The site on this Listeria DUF1871 domain-containing protein posed a mixed chemical problem. Its helices and loops placed acidic side chains, which are costly to strip of water, right beside nonpolar ones, which favor burial. An antibody Fv had to accommodate both within one footprint. Nothing was measured in a lab: the structures were predicted, and each effect was judged from the computed interface.

Target sequence: MRNKVKDVIDEWDPIEVLPFAPSDEYDSEINQIVYFLNRREITDFELADKIEKVFIDAFDDSIIQFTKKEYLAISRKILSENTE

Starting Fv: VH: QVQLVQSGAEVKKPGSSVKVSCKASGGFNRNQVDSWVRQAPGQGLEYLGWILPYRGNSKYNEKFKGRVTITADKSTSTAYMELSSLRSEDTAVYYCARAIIGQGGGGGLDYWGQGTMVTVSS VL: DVVMTQSPLSLPVTLGQPASISCRSSQSLLNSDGYTELYWFQQRPGQSPRRLIYKVSNRASGVPDRFSGSGSGTDFTLKISRVEAEDVGVYYCMQNIQTLLTFGQGTKLEIK

Predicted complex (target, then binder):
């Protein structure tokens, strides 16, 4: 589960910082998402809302300006073919 | 708008070190890269390296390997460039510049400091 | 290192006439995110450089529309449609495909 979330979030690189930053740059956000996933069964829409909240809280909506559709695409990548 | 204000001009002897400061008006964020660039009199621009001022990690142009150190102090919103073992060919104006990276940023050294003249005379 | 090569290095221009500056990179500046990492800077006499154009063709805030950028891959051009006296200075292209940046040699624009 955590490895899948990390792979998806790092590939997404929403503030485009990973060419500069250490590989653990998004670990705080990843851990919050994983914690949310481990608490209960959730829909792709619920996960998308959580991802949005985590990144807006971390970076402010002046920096993070993705649409609901874009967050939903990320959530669906995390939930797809999960072999935990 | 970000303002970058650098420390004043310096005159140095060969073999000594210089440390130039660059204070940013807006503080440090995770999407900011601070770069250092120099320009010898009548010459073009030469890149020294960068720092992520929020994280503190940096990378240097190998031409200056072992002589340049770039640091940042989050509590004062100030980045520093130190050049050691100074030579007369290090005489230049030293600039700090900031890139705002990621979504909505323009990138590519968005803001520049006023420059700091460093003169190395034997 | 990515080598950036400008031409011409000296560009005398009659006031009101167009000017064109070429920049070539030793490798493609197309990033995996689909943006091309080519930038133009202007340095007026005695001043710090300022960003004119970012990502090939986007004018920075406050840059007059007589400045335009174009190109792709390894070949890029900065154009000034009608040169004004305030355009005197040195123009630099710059790559940001690598985190260690490199600049062209500069093109000195003068009014003849």
């Amino acid at each position: 589960m955590r490895n899948k979330v990390k792979d998806v979030i790092d590939e997404w690189d929403p503030i485009e910082v990973l060419p500069f930053a250490p590989s653990d740059e998004y670990d705080s956000e990843i851990n919050q998402i994983v914690y949310f996933l481990n608490r209960r069964e959730i829909t792709d829409f619920e996960l998308a809302d959580k991802i949005e909240k985590v990144f807006i809280d971390a970076f402010d909506d002046s920096i993070i300006q993705f649409t609901k559709k874009e967050y939903l695409a990320i959530s669906r990548k995390i939930l797809s073919e999960n072999t935990e | 708008q970000v303002q970058l204000v650098q420390s004043g001009a310096e005159v140095k002897k060969p073999g000594s070190s210089v440390k130039v400061s660059c204070k940013a008006s807006g503080g440090f964020n995770r999407n900011q890269v601070d770069s250092w660039v120099r320009q010898a009199p009548g010459q073009g621009l030469e890149y020294l390296g960068w720092i992520l001022p929020y994280r503190g990690n940096s990378k240097y142009n190998e031409k200056f390997k072992g002589r340049v150190t770039i640091t940042a102090d989050k509590s004062t919103s100030t980045a520093y460039m130190e050049l050691s073992s100074l030579r007369s060919e290090d005489t230049a104006v030293y600039y700090c510049a900031r890139a705002i990276i990621g979504q909505g940023g323009g990138g590519g050294l968005d803001y520049w400091g006023q420059g700091t003249m460093v003169t190395v005379s034997s | 290192d990515v080598v950036m090569t400008q031409s011409p290095l000296s560009l005398p221009v009659t006031l009101g006439q167009p000017a064109s500056i070429s920049c070539r990179s030793s490798q493609s500046l197309l990033n995996s995110d689909g943006y091309t990492e080519l930038y133009w800077f202007q340095q007026r006499p005695g001043q710090s450089p300022r960003r004119l154009i970012y990502k090939v063709s986007n004018r920075a805030s406050g840059v007059p529309d007589r400045f335009s950028g174009s190109g792709s891959g390894t070949d890029f051009t900065l154009k000034i449609s009608r040169v004004e006296a305030e355009d005197v200075g040195v123009y630099y292209c710059m790559q940001n495909i690598q985190t260690l940046l490199t600049f062209g040699q500069g093109t000195k624009l003068e009014i003849k």

Residues are numbered sequentially along each chain, not by an antibody scheme. Each variant was compared with the reference, meaning the best design up to that point.

## Trial 1: Light-chain D33K

The D33K change reversed a charge in CDR-L1, where light-chain Asp33 sat close to the target's Glu16. Its predicted effect on binding was favorable, and the variant became the reference. The lysine hydrogen-bonded to the target backbone at Trp12 and Asp13, while heavy-chain Gln103 gained a hydrogen bond to the backbone of target Phe66. Relief of the repulsion between carboxylates probably helped, along with the new bonds.

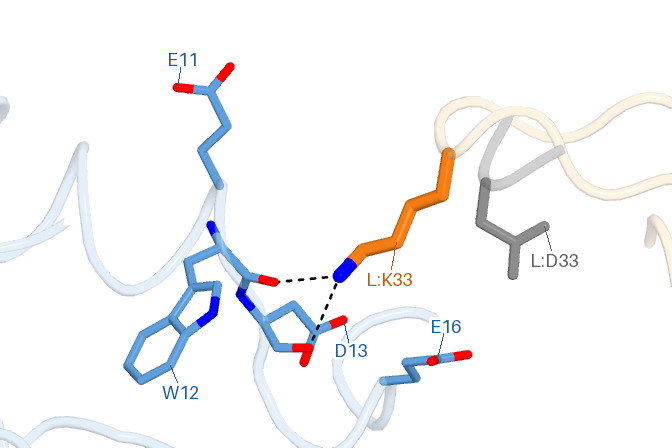
Light-chain D33K near target Glu11, Trp12, Asp13 and Glu16, with the old side chain gray, the new one orange and the target's residues blue. Dashes in these pictures mark polar contacts in a single prediction; a bond that most other predictions lack is treated as absent in the text.

## Trial 2: Heavy-chain L52I

Heavy-chain Leu52, in CDR-H2, rested against target Val17, Phe20 and Ala21, and L52I exchanged it for its isomer. The variant was predicted to bind far worse, so leucine stayed. The complex could not be modelled reliably, leaving no new contacts to inspect. Possibly a branch so near the backbone fitted this nonpolar patch poorly.

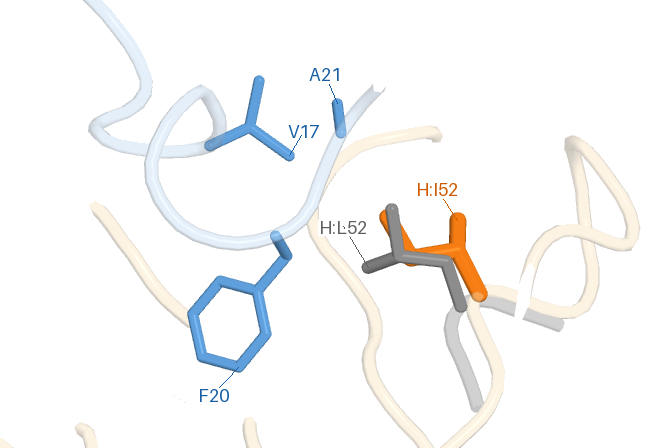
Heavy-chain L52I with target Val17, Phe20 and Ala21.

## Trial 3: Heavy-chain N57Y

In the same loop, N57Y put an aromatic ring in place of heavy-chain Asn57, which hydrogen-bonded to the backbone of target Phe20. This variant was expected to bind less avidly than the reference and was set aside. The tyrosine lay against target Phe20 and Pro22, but the hydrogen bond was gone. Packing by the ring apparently could not replace a well-placed amide.

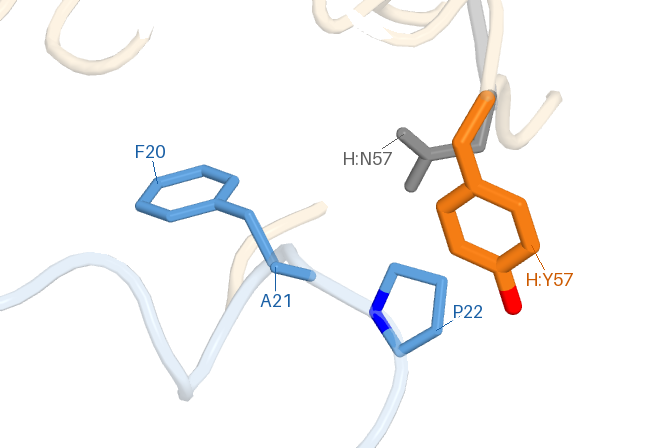
Heavy-chain N57Y beside target Phe20, Ala21 and Pro22.

## Trial 4: Heavy-chain R55K

Heavy-chain Arg55, also in CDR-H2, leaned on target Pro22 and formed salt bridges with Asp24 and Glu25. Incorporating R55K was predicted to reduce affinity, and arginine was retained. Lysine touched and paired with target Glu25 but lost Asp24 and Pro22. Positive charge alone seemed insufficient, probably because the broad guanidinium group could span neighboring carboxylates in a way the amine could not.

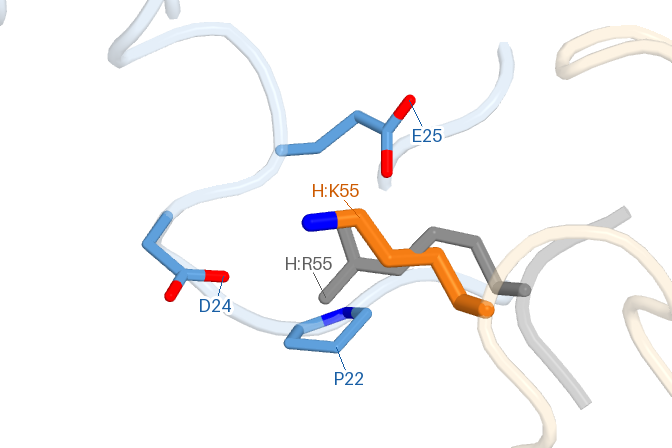
Heavy-chain R55K with target Pro22, Asp24 and Glu25.

## Trial 5: Heavy-chain Q103L

In CDR-H3, heavy-chain Gln103 lay against target Gln65 and Phe66 and hydrogen-bonded to their backbone. My read of the prediction for Q103L was that it probably made no real difference to affinity, and the reference kept glutamine. Leucine held on to the Phe66 contact alone. The lost hydrogen bonds may have been worth little more than the bonds those groups could make with water.

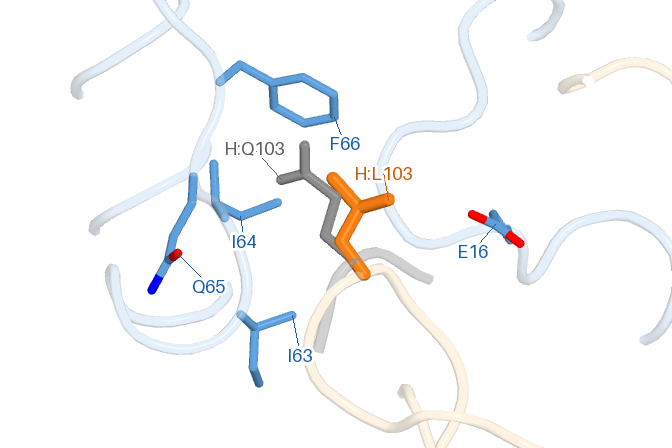
Heavy-chain Q103L among target Glu16, Ile63, Ile64, Gln65 and Phe66.

## Trial 6: Heavy-chain R30Q

Heavy-chain Arg30, in CDR-H1, formed salt bridges with target Glu25 and Glu29, hydrogen-bonded to the Glu25 backbone and rested on Phe59. With R30Q, the predicted grip on the target loosened sharply, and the change was dropped. No trustworthy model of the complex emerged. Glutamine can donate hydrogen bonds but is shorter and neutral, so the loss of charge pairing was a plausible cause.

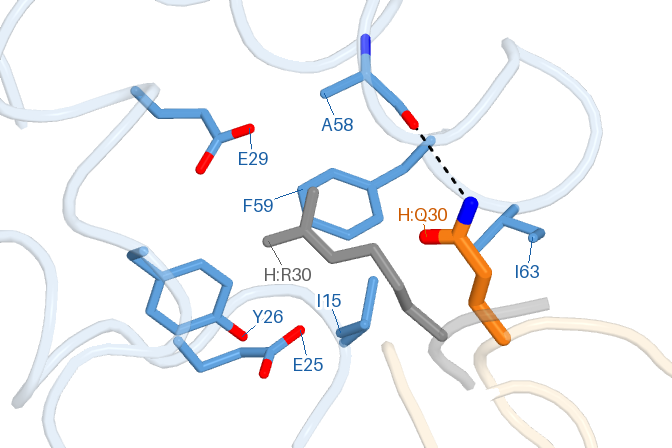
Heavy-chain R30Q with target residues including Glu25, Tyr26, Glu29 and Phe59.

## Trial 7: Heavy-chain V33W

The V33W change enlarged heavy-chain Val33, a CDR-H1 residue in contact with target Phe20. Its computed effect on binding was strongly unfavorable, so valine remained. The variant's placement was too uncertain for its contacts to be read. In the reference, several antibody side chains already surrounded that phenylalanine, and I suspect there was no room for an indole.

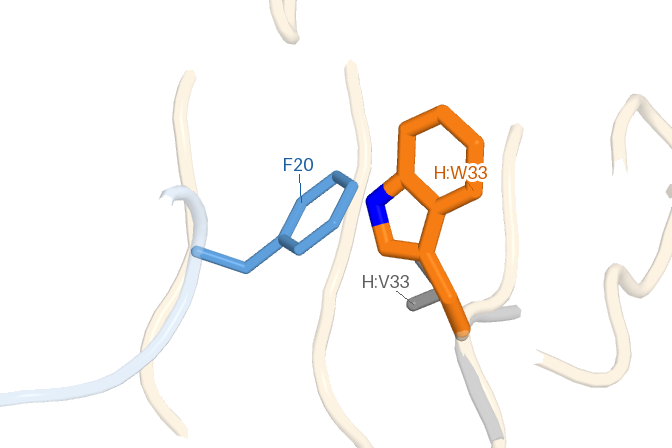
Heavy-chain V33W next to target Phe20.

## Trial 8: Heavy-chain R30W

The R30W change put a large aromatic where heavy-chain Arg30 met target Glu25, Glu29 and Phe59. This variant came out of the prediction binding much worse and was not kept. It could not be positioned on the target with any certainty. Whatever tryptophan might have offered the phenylalanine, it had no charge to offer the glutamates, and its bulk may have added to the difficulty.

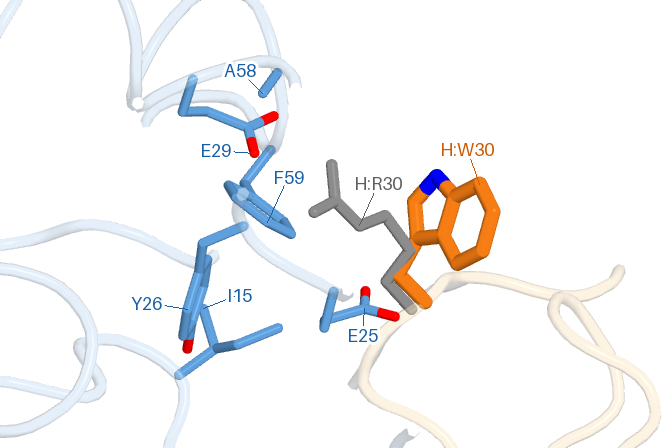
Heavy-chain R30W, laid onto the earlier design's pose, with target residues including Ile15, Glu25, Glu29 and Phe59.

## Trial 9: Heavy-chain I101L

Heavy-chain Ile101, in CDR-H3, touched target Val17 and Phe20, and I101L moved its branch point outward by one carbon. The variant was expected to bind more avidly than the reference and took its place, carrying light-chain D33K along. Leucine kept the same partners, while neighboring heavy-chain Gly102 gained a main-chain hydrogen bond with the backbone of target Ile15. Removing the beta branch may have let the loop settle more comfortably against the target.

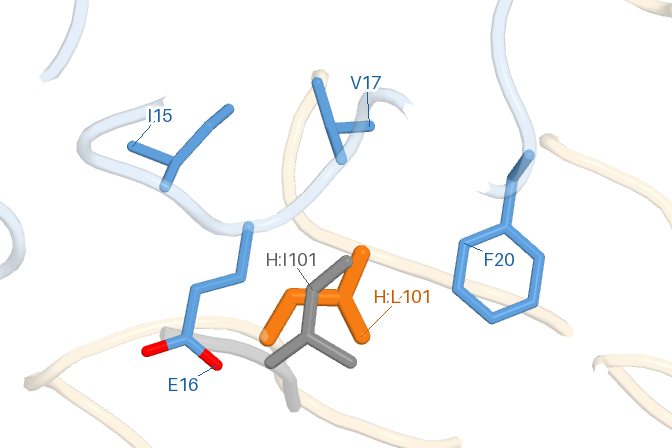
Heavy-chain I101L with target Ile15, Glu16, Val17 and Phe20.

## Trial 10: Heavy-chain R30I

With R30I, a compact hydrophobic residue replaced heavy-chain Arg30, the partner of target Glu25, Glu29 and Phe59. Incorporating it was predicted to reduce affinity greatly, and the reference stood. Isoleucine made nonpolar contact with target Ile15, Val17, Glu25 and Phe59, but the salt bridges and backbone hydrogen bond disappeared. The added packing seemed a poor exchange for leaving the carboxylates without their partner.

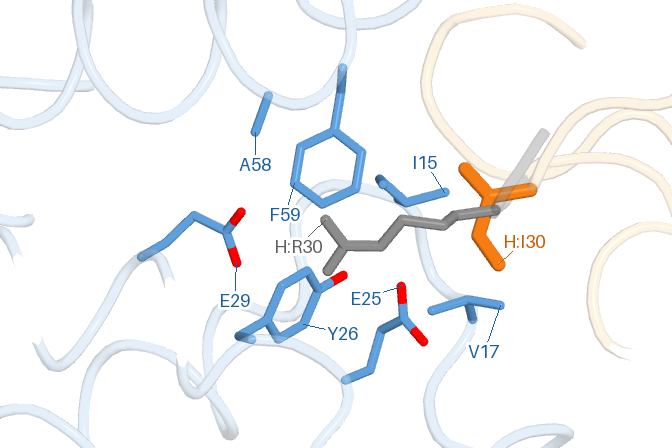
Heavy-chain R30I among target residues including Ile15, Val17, Glu25, Glu29 and Phe59.

## Trial 11: Heavy-chain R55N

The R55N change substituted a short amide for heavy-chain Arg55, which reached target Pro22, Asp24 and Glu25. I read the prediction as a large loss in affinity, and arginine again stayed. Asparagine managed only a hydrogen bond to target Glu25. Set beside the milder loss with lysine, this suggested that charge supplied part of arginine's value, and reach and shape the rest.

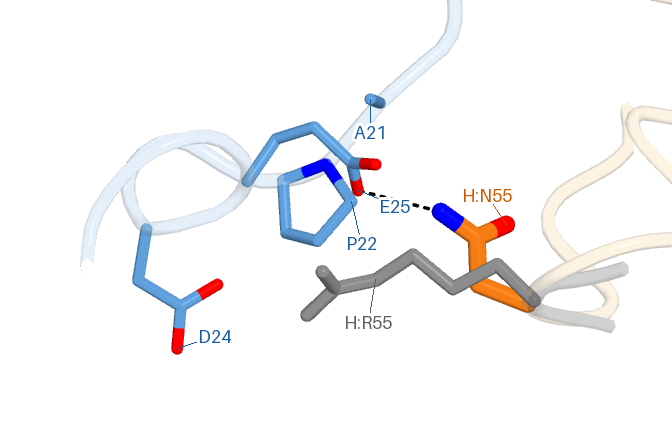
Heavy-chain R55N beside target Ala21, Pro22, Asp24 and Glu25.

## Trial 12: Heavy-chain L52K

The L52K change introduced a positive charge where heavy-chain Leu52 met target Val17, Phe20 and Ala21. The modelled grip loosened severely, and the variant was discarded. Lysine still touched Phe20 and Ala21, though no longer Val17. The likelier cost was taking an ammonium group out of water in a nonpolar spot, however acidic the target was overall. Together with L52I, this pointed to a need for both leucine's shape and its hydrophobicity.

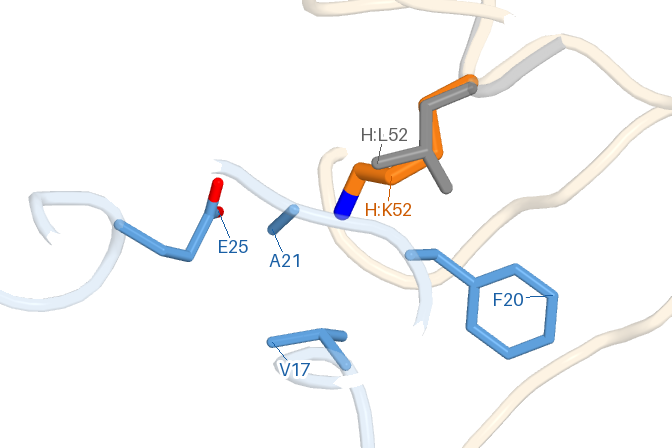
Heavy-chain L52K with target Val17, Phe20, Ala21 and Glu25.

## Trial 13: Heavy-chain G104N

Heavy-chain Gly104, in CDR-H3, only grazed target Ser62 and Ile63, and G104N gave it a polar side chain. The predicted effect on binding was essentially nil, so the reference kept glycine. Asparagine did form a hydrogen bond to the backbone of target Ser62, but the cost of desolvating and ordering the amide may have cancelled the benefit.

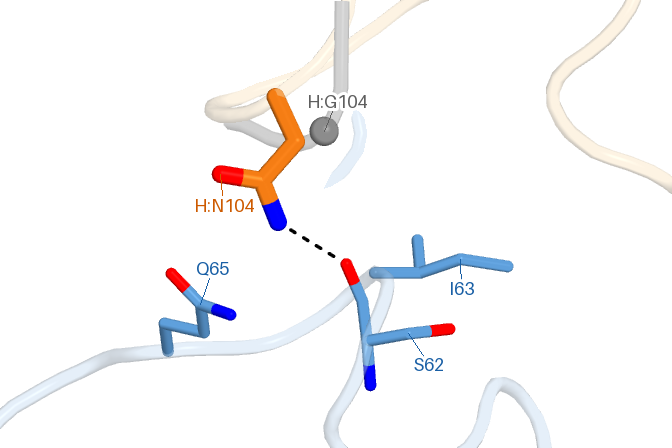
Heavy-chain G104N near target Ser62, Ile63 and Gln65.

## Trial 14: Heavy-chain R30M

The R30M change placed a long, flexible, neutral side chain where heavy-chain Arg30 engaged target Glu25, Glu29 and Phe59. The upshot was far weaker predicted binding, and the change was not carried forward. Methionine lay against target Ile15 and Phe59 with none of arginine's polar contacts, and heavy-chain Gly102 lost its backbone bond to target Ile15. Glutamine, tryptophan, isoleucine and methionine differ widely, so the missing charged guanidinium was the simplest common explanation.

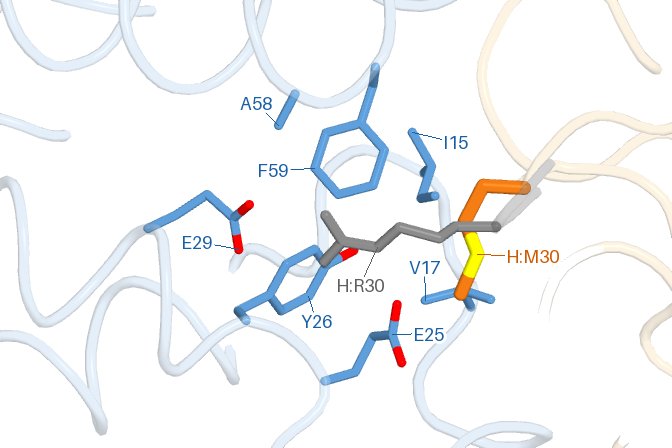
Heavy-chain R30M with target residues including Ile15, Glu25, Glu29 and Phe59.

## Trial 15: Heavy-chain G102K

The G102K change added a long, basic side chain at heavy-chain Gly102, whose backbone hydrogen-bonded to that of target Ile15. The variant was predicted to bind more avidly than the reference and replaced it. Lysine rested on target Ile63, and heavy-chain Gln103 gained a backbone-to-backbone hydrogen bond with that same residue. Meanwhile the Ile15 bond was lost, heavy-chain Asn31 parted from target Ile63, and heavy-chain Leu52 from target Val17.

The lysine formed no salt bridge. A reseating of CDR-H3 or general attraction to the acidic target may have helped, but these mixed gains and losses did not settle the cause.

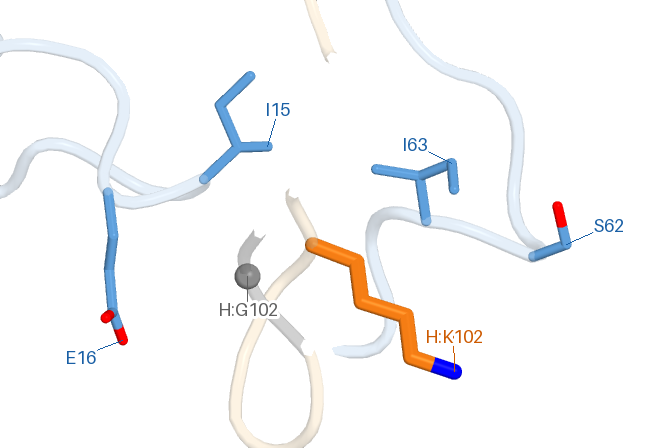
Heavy-chain G102K with target Ile15, Glu16, Ser62 and Ile63.

## The resulting design

The best design of the series combined light-chain D33K with heavy-chain I101L and G102K. Its interface was modelled with confidence, and its predicted binding was far better than that of the starting Fv.

Final Fv: VH: QVQLVQSGAEVKKPGSSVKVSCKASGGFNRNQVDSWVRQAPGQGLEYLGWILPYRGNSKYNEKFKGRVTITADKSTSTAYMELSSLRSEDTAVYYCARAILKQGGGGGLDYWGQGTMVTVSS VL: DVVMTQSPLSLPVTLGQPASISCRSSQSLLNSKGYTELYWFQQRPGQSPRRLIYKVSNRASGVPDRFSGSGSGTDFTLKISRVEAEDVGVYYCMQNIQTLLTFGQGTKLEIK

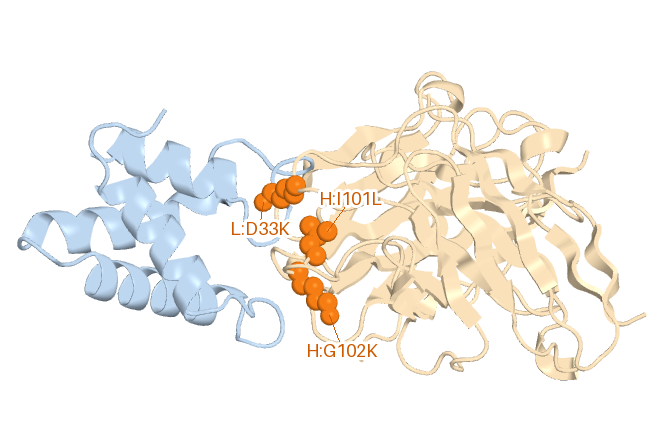
The whole final complex, with the target pale blue, the Fv pale orange and the side chains that differ from the start as orange spheres.

## What the target asked of a binder

The predictions favored arginine against the acidic cluster, with heavy-chain Arg30 facing target Glu25 and Glu29, and heavy-chain Arg55 facing Asp24 and Glu25. Every neutral replacement tried was very costly, and even lysine fell short at heavy-chain position 55. Near target Glu16, they preferred lysine to aspartate at light-chain position 33. In the final model, light-chain Lys55 formed a salt bridge with that glutamate, while light-chain Glu37 remained a nearby like charge; neither was varied.

Around target Phe20, they favored closely fitted nonpolar side chains: valine at heavy-chain position 33 and leucine, rather than isoleucine, at 52 and 101. Heavy-chain Trp50 and light-chain Thr99, both untested, completed that surface, and heavy-chain Asn57 supplied an amide for the target backbone. Further along heavy-chain CDR-H3, lysine was preferred to glycine at 102, whereas side-chain hydrogen bonds lost at 103 or gained at 104 made little difference.

On these predictions, a binder should avoid trading the arginines' salt bridges or the asparagine's hydrogen bond for packing, and should keep extra bulk and charge out of the nonpolar cluster around target Phe20.